The target was the CRISPR-associated endoribonuclease Cas2 from Methylothermaceae.

Target sequence: MSLHQKRPHLVCYDIADPGRLGRVHRYLKKTGLALQYSVFLLHVNARQLEKIHAALERVIDPVEDDIRIYPLPLQPQWESFGQPMWPETFVPQTLPLPPESGMVE

Starting nanobody, numbered sequentially along the chain: QVQLVESGGGLVQAGGSLRLSCAASGLIFRIYTFGWFRQAPGKEREFVAAISGSGSTRYADSVKGRFTISRDNSKNTQYLQMNSLKPEDTAVYYCAAGFLGIRTTEGSYDYWGQGTQVTVSS

In silico complex, binder last:
Amino acid sequence: MSLHQKRPHLVCYDIADPGRLGRVHRYLKKTGLALQYSVFLLHVNARQLEKIHAALERVIDPVEDDIRIYPLPLQPQWESFGQPMWPETFVPQTLPLPPESGMVE
Amino acid sequence: QVQLVESGGGLVQAGGSLRLSCAASGLIFRIYTFGWFRQAPGKEREFVAAISGSGSTRYADSVKGRFTISRDNSKNTQYLQMNSLKPEDTAVYYCAAGFLGIRTTEGSYDYWGQGTQVTVSS
């Protein structure tokens, strides 16, 4: 698996403290696409993931908080019910969604 | 695909020592947290030890001072050195991996090995 090849990753978290929760959310918002408040889609390679890991490690309480990451296939399949919440550029090509106006920060 | 493979289990007399190994593949070994859990027959799986990517460690009270967790990033392998073994240490020992933290709950670890039996005779 190439260290330079970017691939989609799902990041999920449950942070016990509201202050830390906000910090994690704000950081991930700058890094990827929010699918839900505590669920993000990132398109990253191994080096970028190491940097994200270091940044999150500085914020969380390792005893109280839970952050998980799941690498996805290069073309993950999606199903969505209701209104789309993100730009099509982050959605796999197999399930195109309409772009959401104002999604960018 | 992530794989965790334990080895080093066996039968040992009380007071003896064993070293468990867990070889990992399919993940960025140097940043992941690794842990050990154990389960005796009829009991819930319980936390034993964890080591973070940065080298921070955590131990269950029942093993503190007797067990040492370590990692070798060059071999993608983590170890549990078990000294002064007691009959109550008898269990199946499981290697576990999680992305971030040194958590004691099994639900915080996403990847698991198949387990290795440790039996401590009196």

All structures and effects on binding described here came from computation rather than experiment.

## Candidate 1: T104I

T104I, in the binder's CDR3, left predicted binding about the same. Neither threonine nor isoleucine kept steady contact with the target, so the added hydrophobic surface apparently had no partner. The starting design remained the running best.

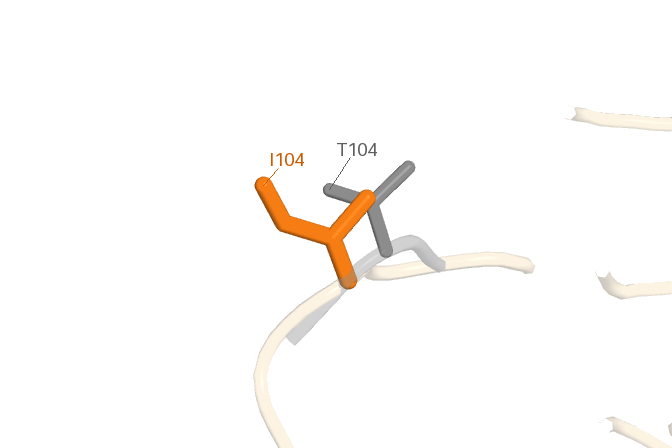
T104I, with no target residue close enough to draw; close-ups show the old side chain in gray, the new one in orange and target residues in blue. Dashes in these pictures mark polar contacts in a single prediction; the text follows the consensus of the predictions, so the two can differ.

## Candidate 2: F99V

F99V, also in CDR3, was predicted to impair binding severely and was dropped. The phenylalanine had rested against target L49, H53, I67 and I69, with its backbone hydrogen-bonded to H53. The variant could not be placed reliably, perhaps because valine was too short to span this largely hydrophobic patch between helix and strand.

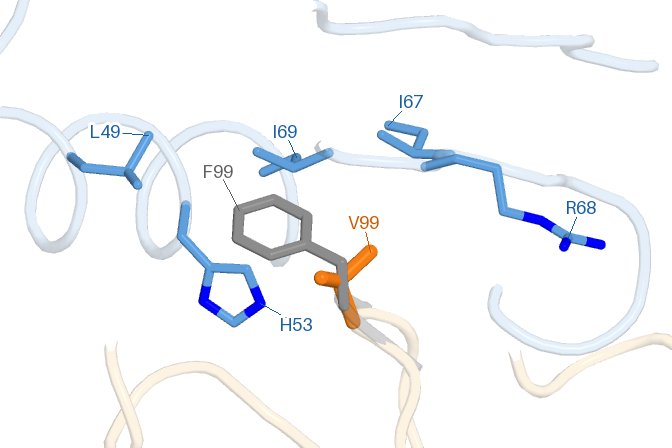
F99V with target L49, H53, I67, R68 and I69.

## Candidate 3: D110Y

With D110Y in CDR3, predicted binding was far weaker. The aspartate had formed a salt bridge with target R68 and a hydrogen bond with target Y70. Tyrosine removed the charge and added bulk, either of which could explain why no dependable binding mode emerged. It was not kept.

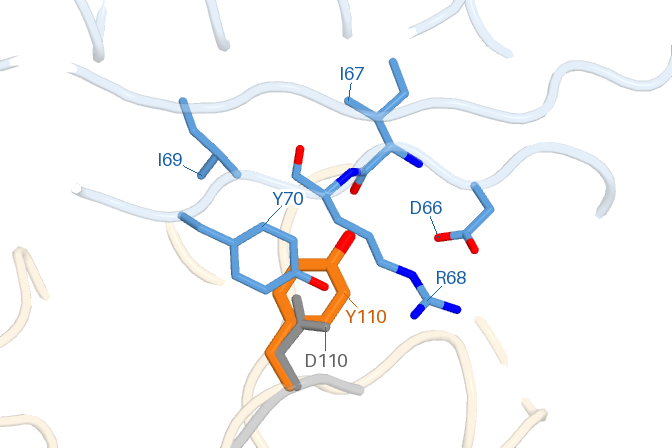
D110Y overlaid on the earlier design's pose, with target R68, I69 and Y70.

## Candidate 4: R30Y and D110W

Pairing R30Y in CDR1 with D110W made predicted binding much weaker, and both were discarded. The original residues had formed salt bridges with target E50 and R68, respectively, which neither aromatic could reproduce. The complex was uncertain, and although the result echoed D110Y, the mutations' effects could not be separated.

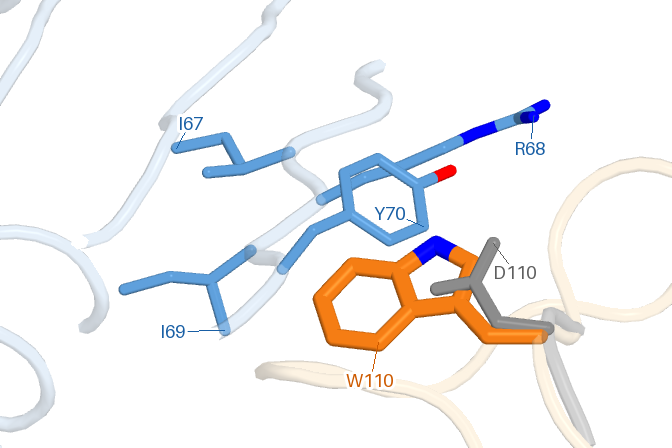
D110W overlaid on the earlier design's pose, with target I67, R68, I69 and Y70.

## Candidate 5: I31E

The CDR1 mutation I31E was predicted to impair binding greatly. Isoleucine had lain against E50 and H53 on the target helix, its backbone hydrogen-bonded to H53. Glutamate probably lost that nonpolar fit and brought a repelling charge near E50. The variant had no reliable placement and was set aside.

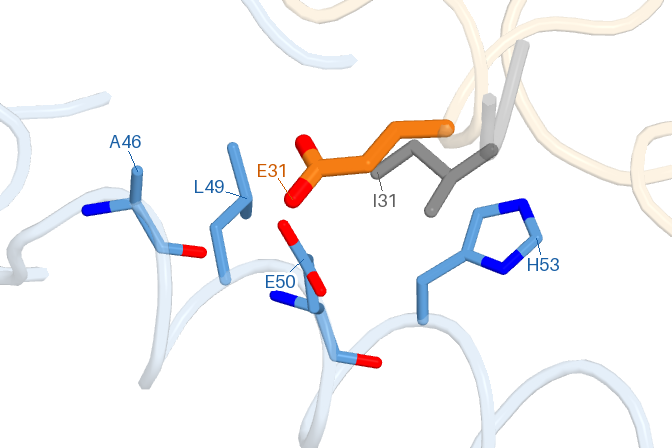
I31E overlaid on the earlier design's pose, with target A46, L49, E50 and H53.

## Candidate 6: Y32M and D110N

Predicted binding was far weaker with Y32M in CDR1 plus D110N, and neither was kept. Binder Y32 had only grazed target I69, while D110 had paired with target R68. The variant's pose was unresolved. Asparagine preserved aspartate's size but not its charge, hinting that the charge mattered, though Y32M may have contributed.

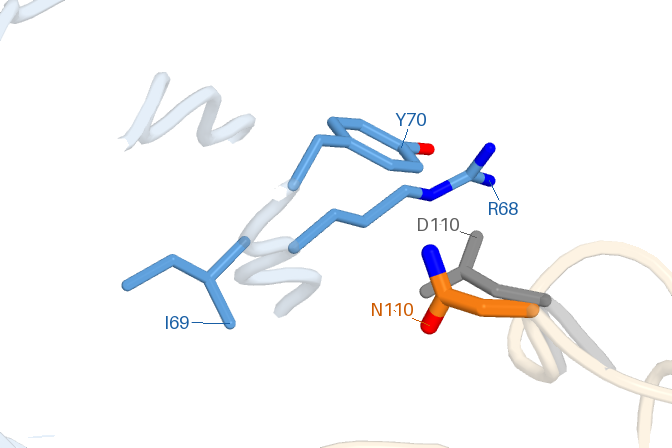
D110N overlaid on the earlier design's pose, with target R68, I69 and Y70.

## Candidate 7: R30S and S56I

R30S together with S56I in CDR2 was predicted to improve binding, and this became the running best. Serine gave up the salt bridge to target E50 and made no steady contact. Position 56, previously free of the target, now brushed its P62, and binder R58 gained a hydrogen bond to the backbone of target V63. Neither mutation could be credited alone, but the salt bridge appeared dispensable.

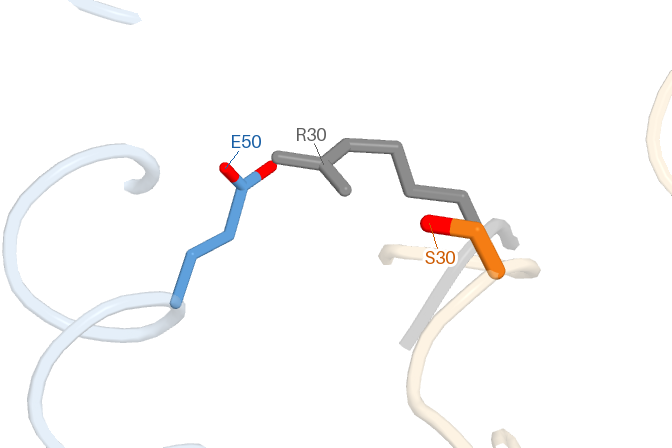
R30S with target E50.

## Candidate 8: L100V

L100V in CDR3 weakened predicted binding and was dropped. Leucine had nestled among target H53, L56, E57, I60 and I67, with a backbone hydrogen bond to I67. Valine lost that bond and the contact with L56, suggesting it was too short for the pocket. Elsewhere, binder R103 lost a salt bridge to target D14.

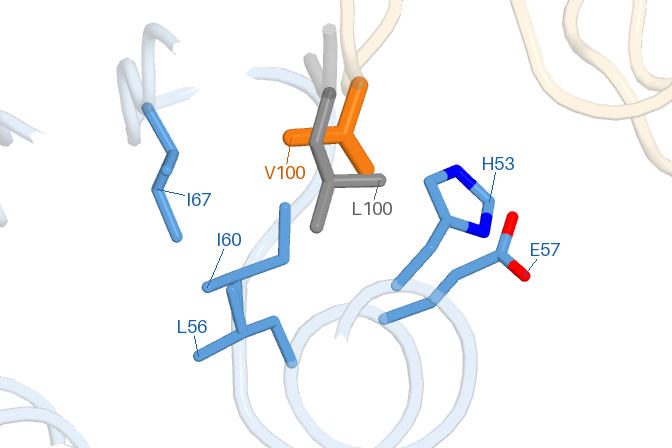
L100V with target H53, L56, E57, I60 and I67.

## Candidate 9: I31Q and L100N

Combined, I31Q and L100N were predicted to impair binding severely, and both were discarded. Polar amides replaced the hydrocarbon side chains that had met the target helix at E50 and H53 and filled the pocket by L56 and I60. No trustworthy complex emerged, plausibly from lost hydrophobic contact at either site or both.

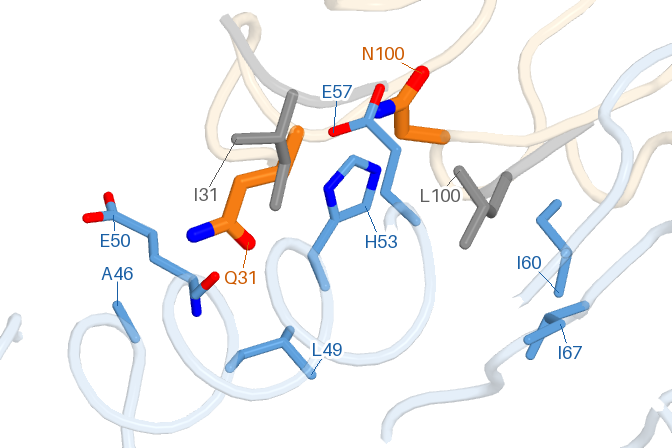
I31Q and L100N overlaid on the earlier design's pose, with target L49, E50, H53, E57, I60 and I67.

## Candidate 10: Y111L

Predicted binding became much weaker with Y111L in CDR3, which was not kept. Tyrosine had only skimmed target I69 and P71, and leucine made no steady contact. That seemed too little to explain the result. Binder R58, F99 and R103 also lost contacts, so the ring may have supported the loop's shape.

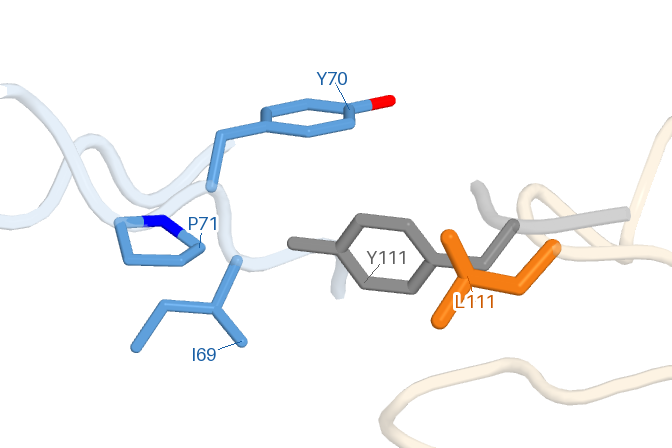
Y111L with target I69, Y70 and P71.

## Candidate 11: L100D

L100D gave far weaker predicted binding and was set aside. The variant could not be positioned with confidence. Where leucine had met target L56, I60 and I67, aspartate would have buried a charge, close to the like charge of target E57.

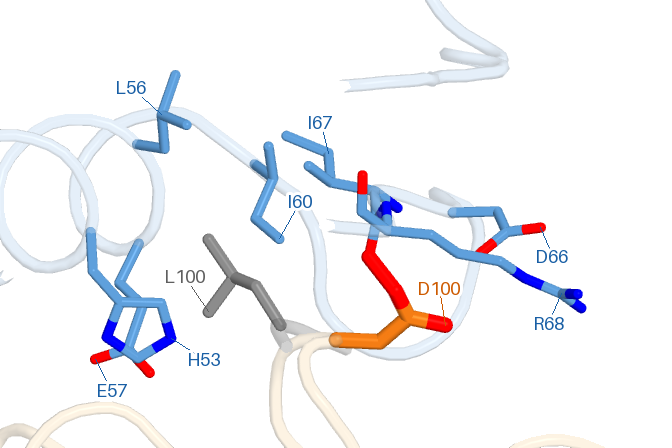
L100D with target H53, L56, E57, I60 and I67.

## Candidate 12: I102L

I102L in CDR3 made little difference to predicted binding, and the running best stood. Leucine retained both the side-chain contact and the backbone hydrogen bond with target P62. It lost touch with target V63, and binder S108 lost its hydrogen bond to target D66, apparently at little cost.

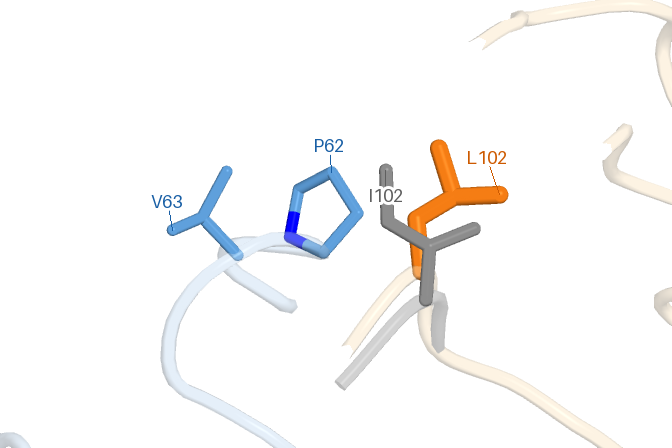
I102L with target P62 and V63.

## Candidate 13: I102L and S108A

I102L combined with S108A in CDR3 was predicted to impair binding, so the pair was dropped. Leucine again held target P62 but not V63. Alanine could not make serine's hydrogen bond to target D66 and only grazed D66 and R68. Binder I28 and F99 also lost contacts with the target helix, suggesting a wider shift.

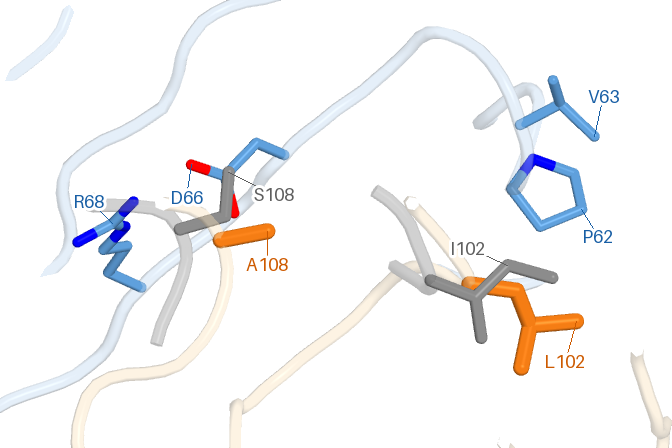
I102L and S108A with target P62, V63, D66 and R68.

## Candidate 14: Y32G and L100W

With Y32G and L100W, predicted binding was much weaker, and neither was carried forward. The modelled complex was unreliable. Tryptophan may have overfilled the pocket that leucine occupied by target L56 and I60. Glycine, replacing a ring that lightly touched target I69, may also have loosened CDR1.

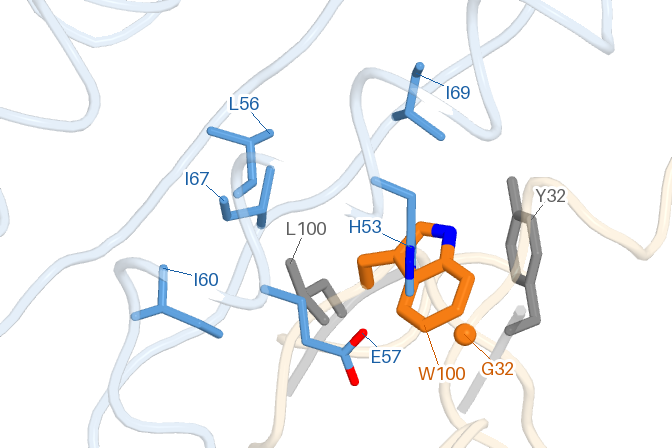
Y32G and L100W overlaid on the earlier design's pose, with target H53, L56, E57, I60, I67 and I69.

## Candidate 15: I102Y

I102Y was predicted to impair binding greatly and was discarded. Like leucine, tyrosine kept its hold on target P62 and lost V63. However, neighbouring binder R103 lost its contacts with target E64 and D65 and its salt bridge to D66, so the larger ring may have displaced this stretch of CDR3.

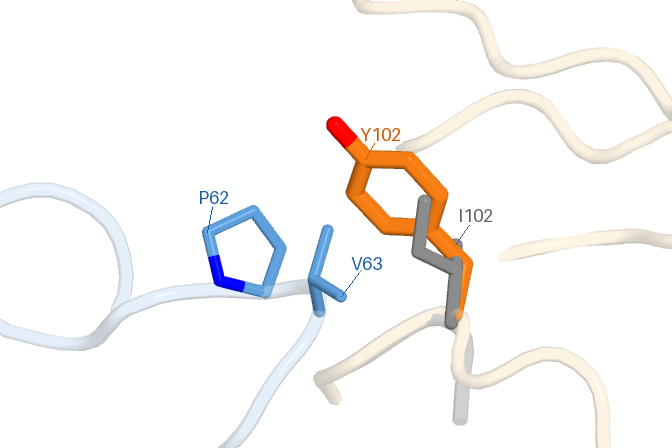
I102Y with target P62 and V63.

## Candidate 16: S108A

On its own, S108A strengthened predicted binding, and this became the running best. Alanine stayed against target D66 despite losing serine's hydrogen bond. The contacts did not explain the gain, nor why the same mutation had fared worse alongside the otherwise neutral I102L.

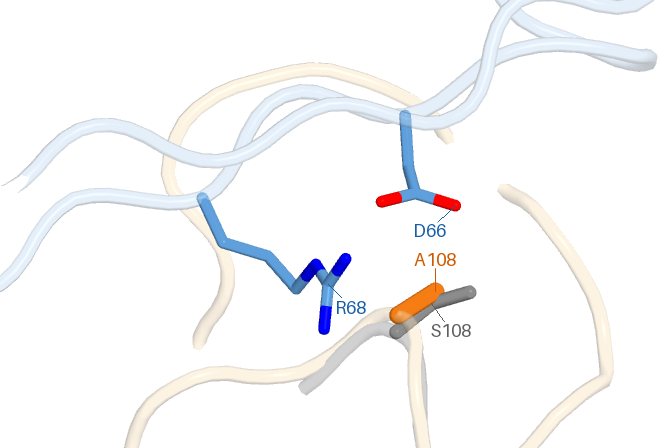
S108A with target D66 and R68.

## Candidate 17: L100V

In the S108A background, L100V was again predicted to impair binding and was dropped. Valine lost leucine's contacts with target L56 and E57 and the backbone hydrogen bond to I67. A new hydrogen bond from binder S30 to target E50 apparently did not compensate for the underfilled pocket.

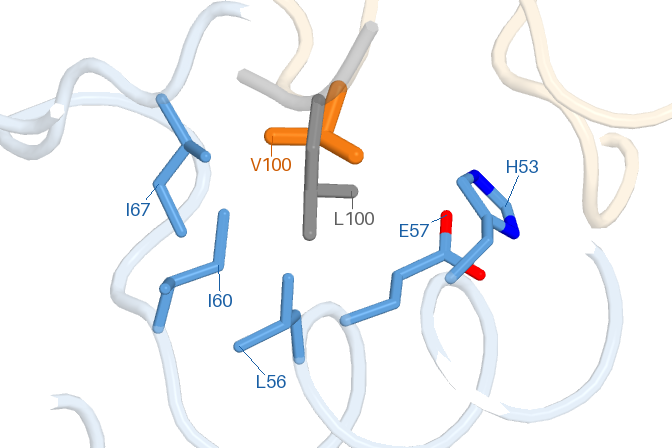
L100V with target H53, L56, E57, I60 and I67.

## Candidate 18: G98K

Predicted binding was stronger with G98K in CDR3, which was carried into the running best. Glycine had made no steady contact, whereas lysine reached target D66 and formed a salt bridge, the likely source of the gain. Other contacts shifted too: binder S30 hydrogen-bonded to target E50, and I31 met target L49 as F99 left it.

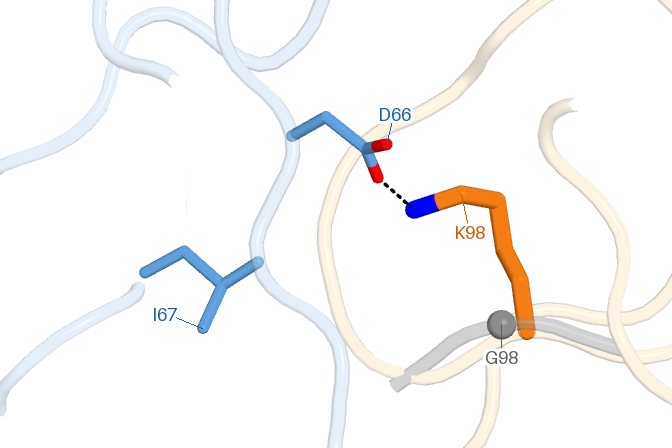
G98K with target D66 and I67.

## Candidate 19: I102L

Added to the G98K design, I102L left predicted binding essentially unchanged and was not adopted. Both side chains sat against target P62 with the same backbone hydrogen bond, so they appeared interchangeable here.

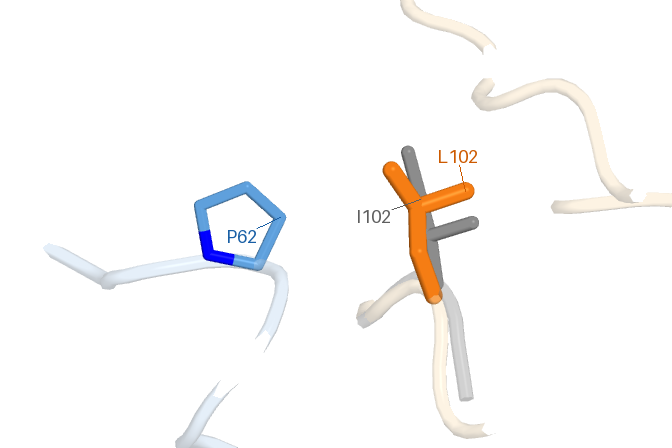
I102L with target P62.

## Overall best and what the predictions favor

The overall best was candidate 18, carrying R30S, S56I, G98K and S108A. Its interface was confidently modelled, and its predicted binding was far stronger than the starting design's.

Final sequence: QVQLVESGGGLVQAGGSLRLSCAASGLIFSIYTFGWFRQAPGKEREFVAAISGSGITRYADSVKGRFTISRDNSKNTQYLQMNSLKPEDTAVYYCAAKFLGIRTTEGAYDYWGQGTQVTVSS

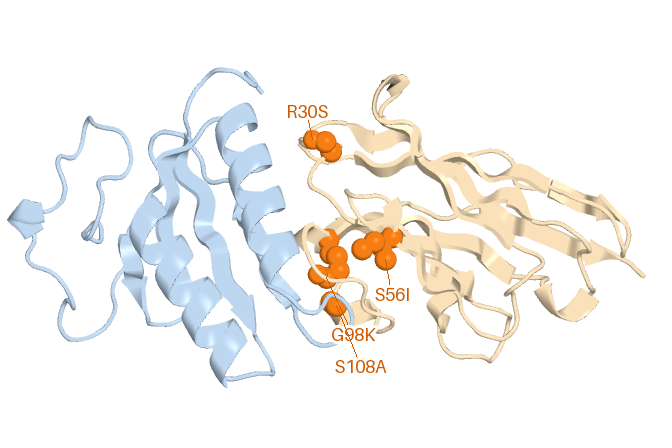
The final complex, with the target in pale blue, the binder in pale orange and side chains that differ from the start as orange spheres.

The predictions favored a hydrophobic centre: binder F99 across target H53, I67 and I69, L100 in the pocket by target L56 and I60, and I31 against the target helix. Isoleucine or leucine suited position 102 beside target P62. Around this centre they favored complementary charges, with binder K98 facing target D66 and D110 engaging target R68 and Y70. Small residues sufficed at binder positions 30 and 108, while tyrosine was preferred to leucine at 111 despite its scant contact.

The predictions argued against shortening F99 or L100, placing acidic residues at 31 or 100, putting tyrosine at 102, removing the charge at 110, or combining I102L with S108A.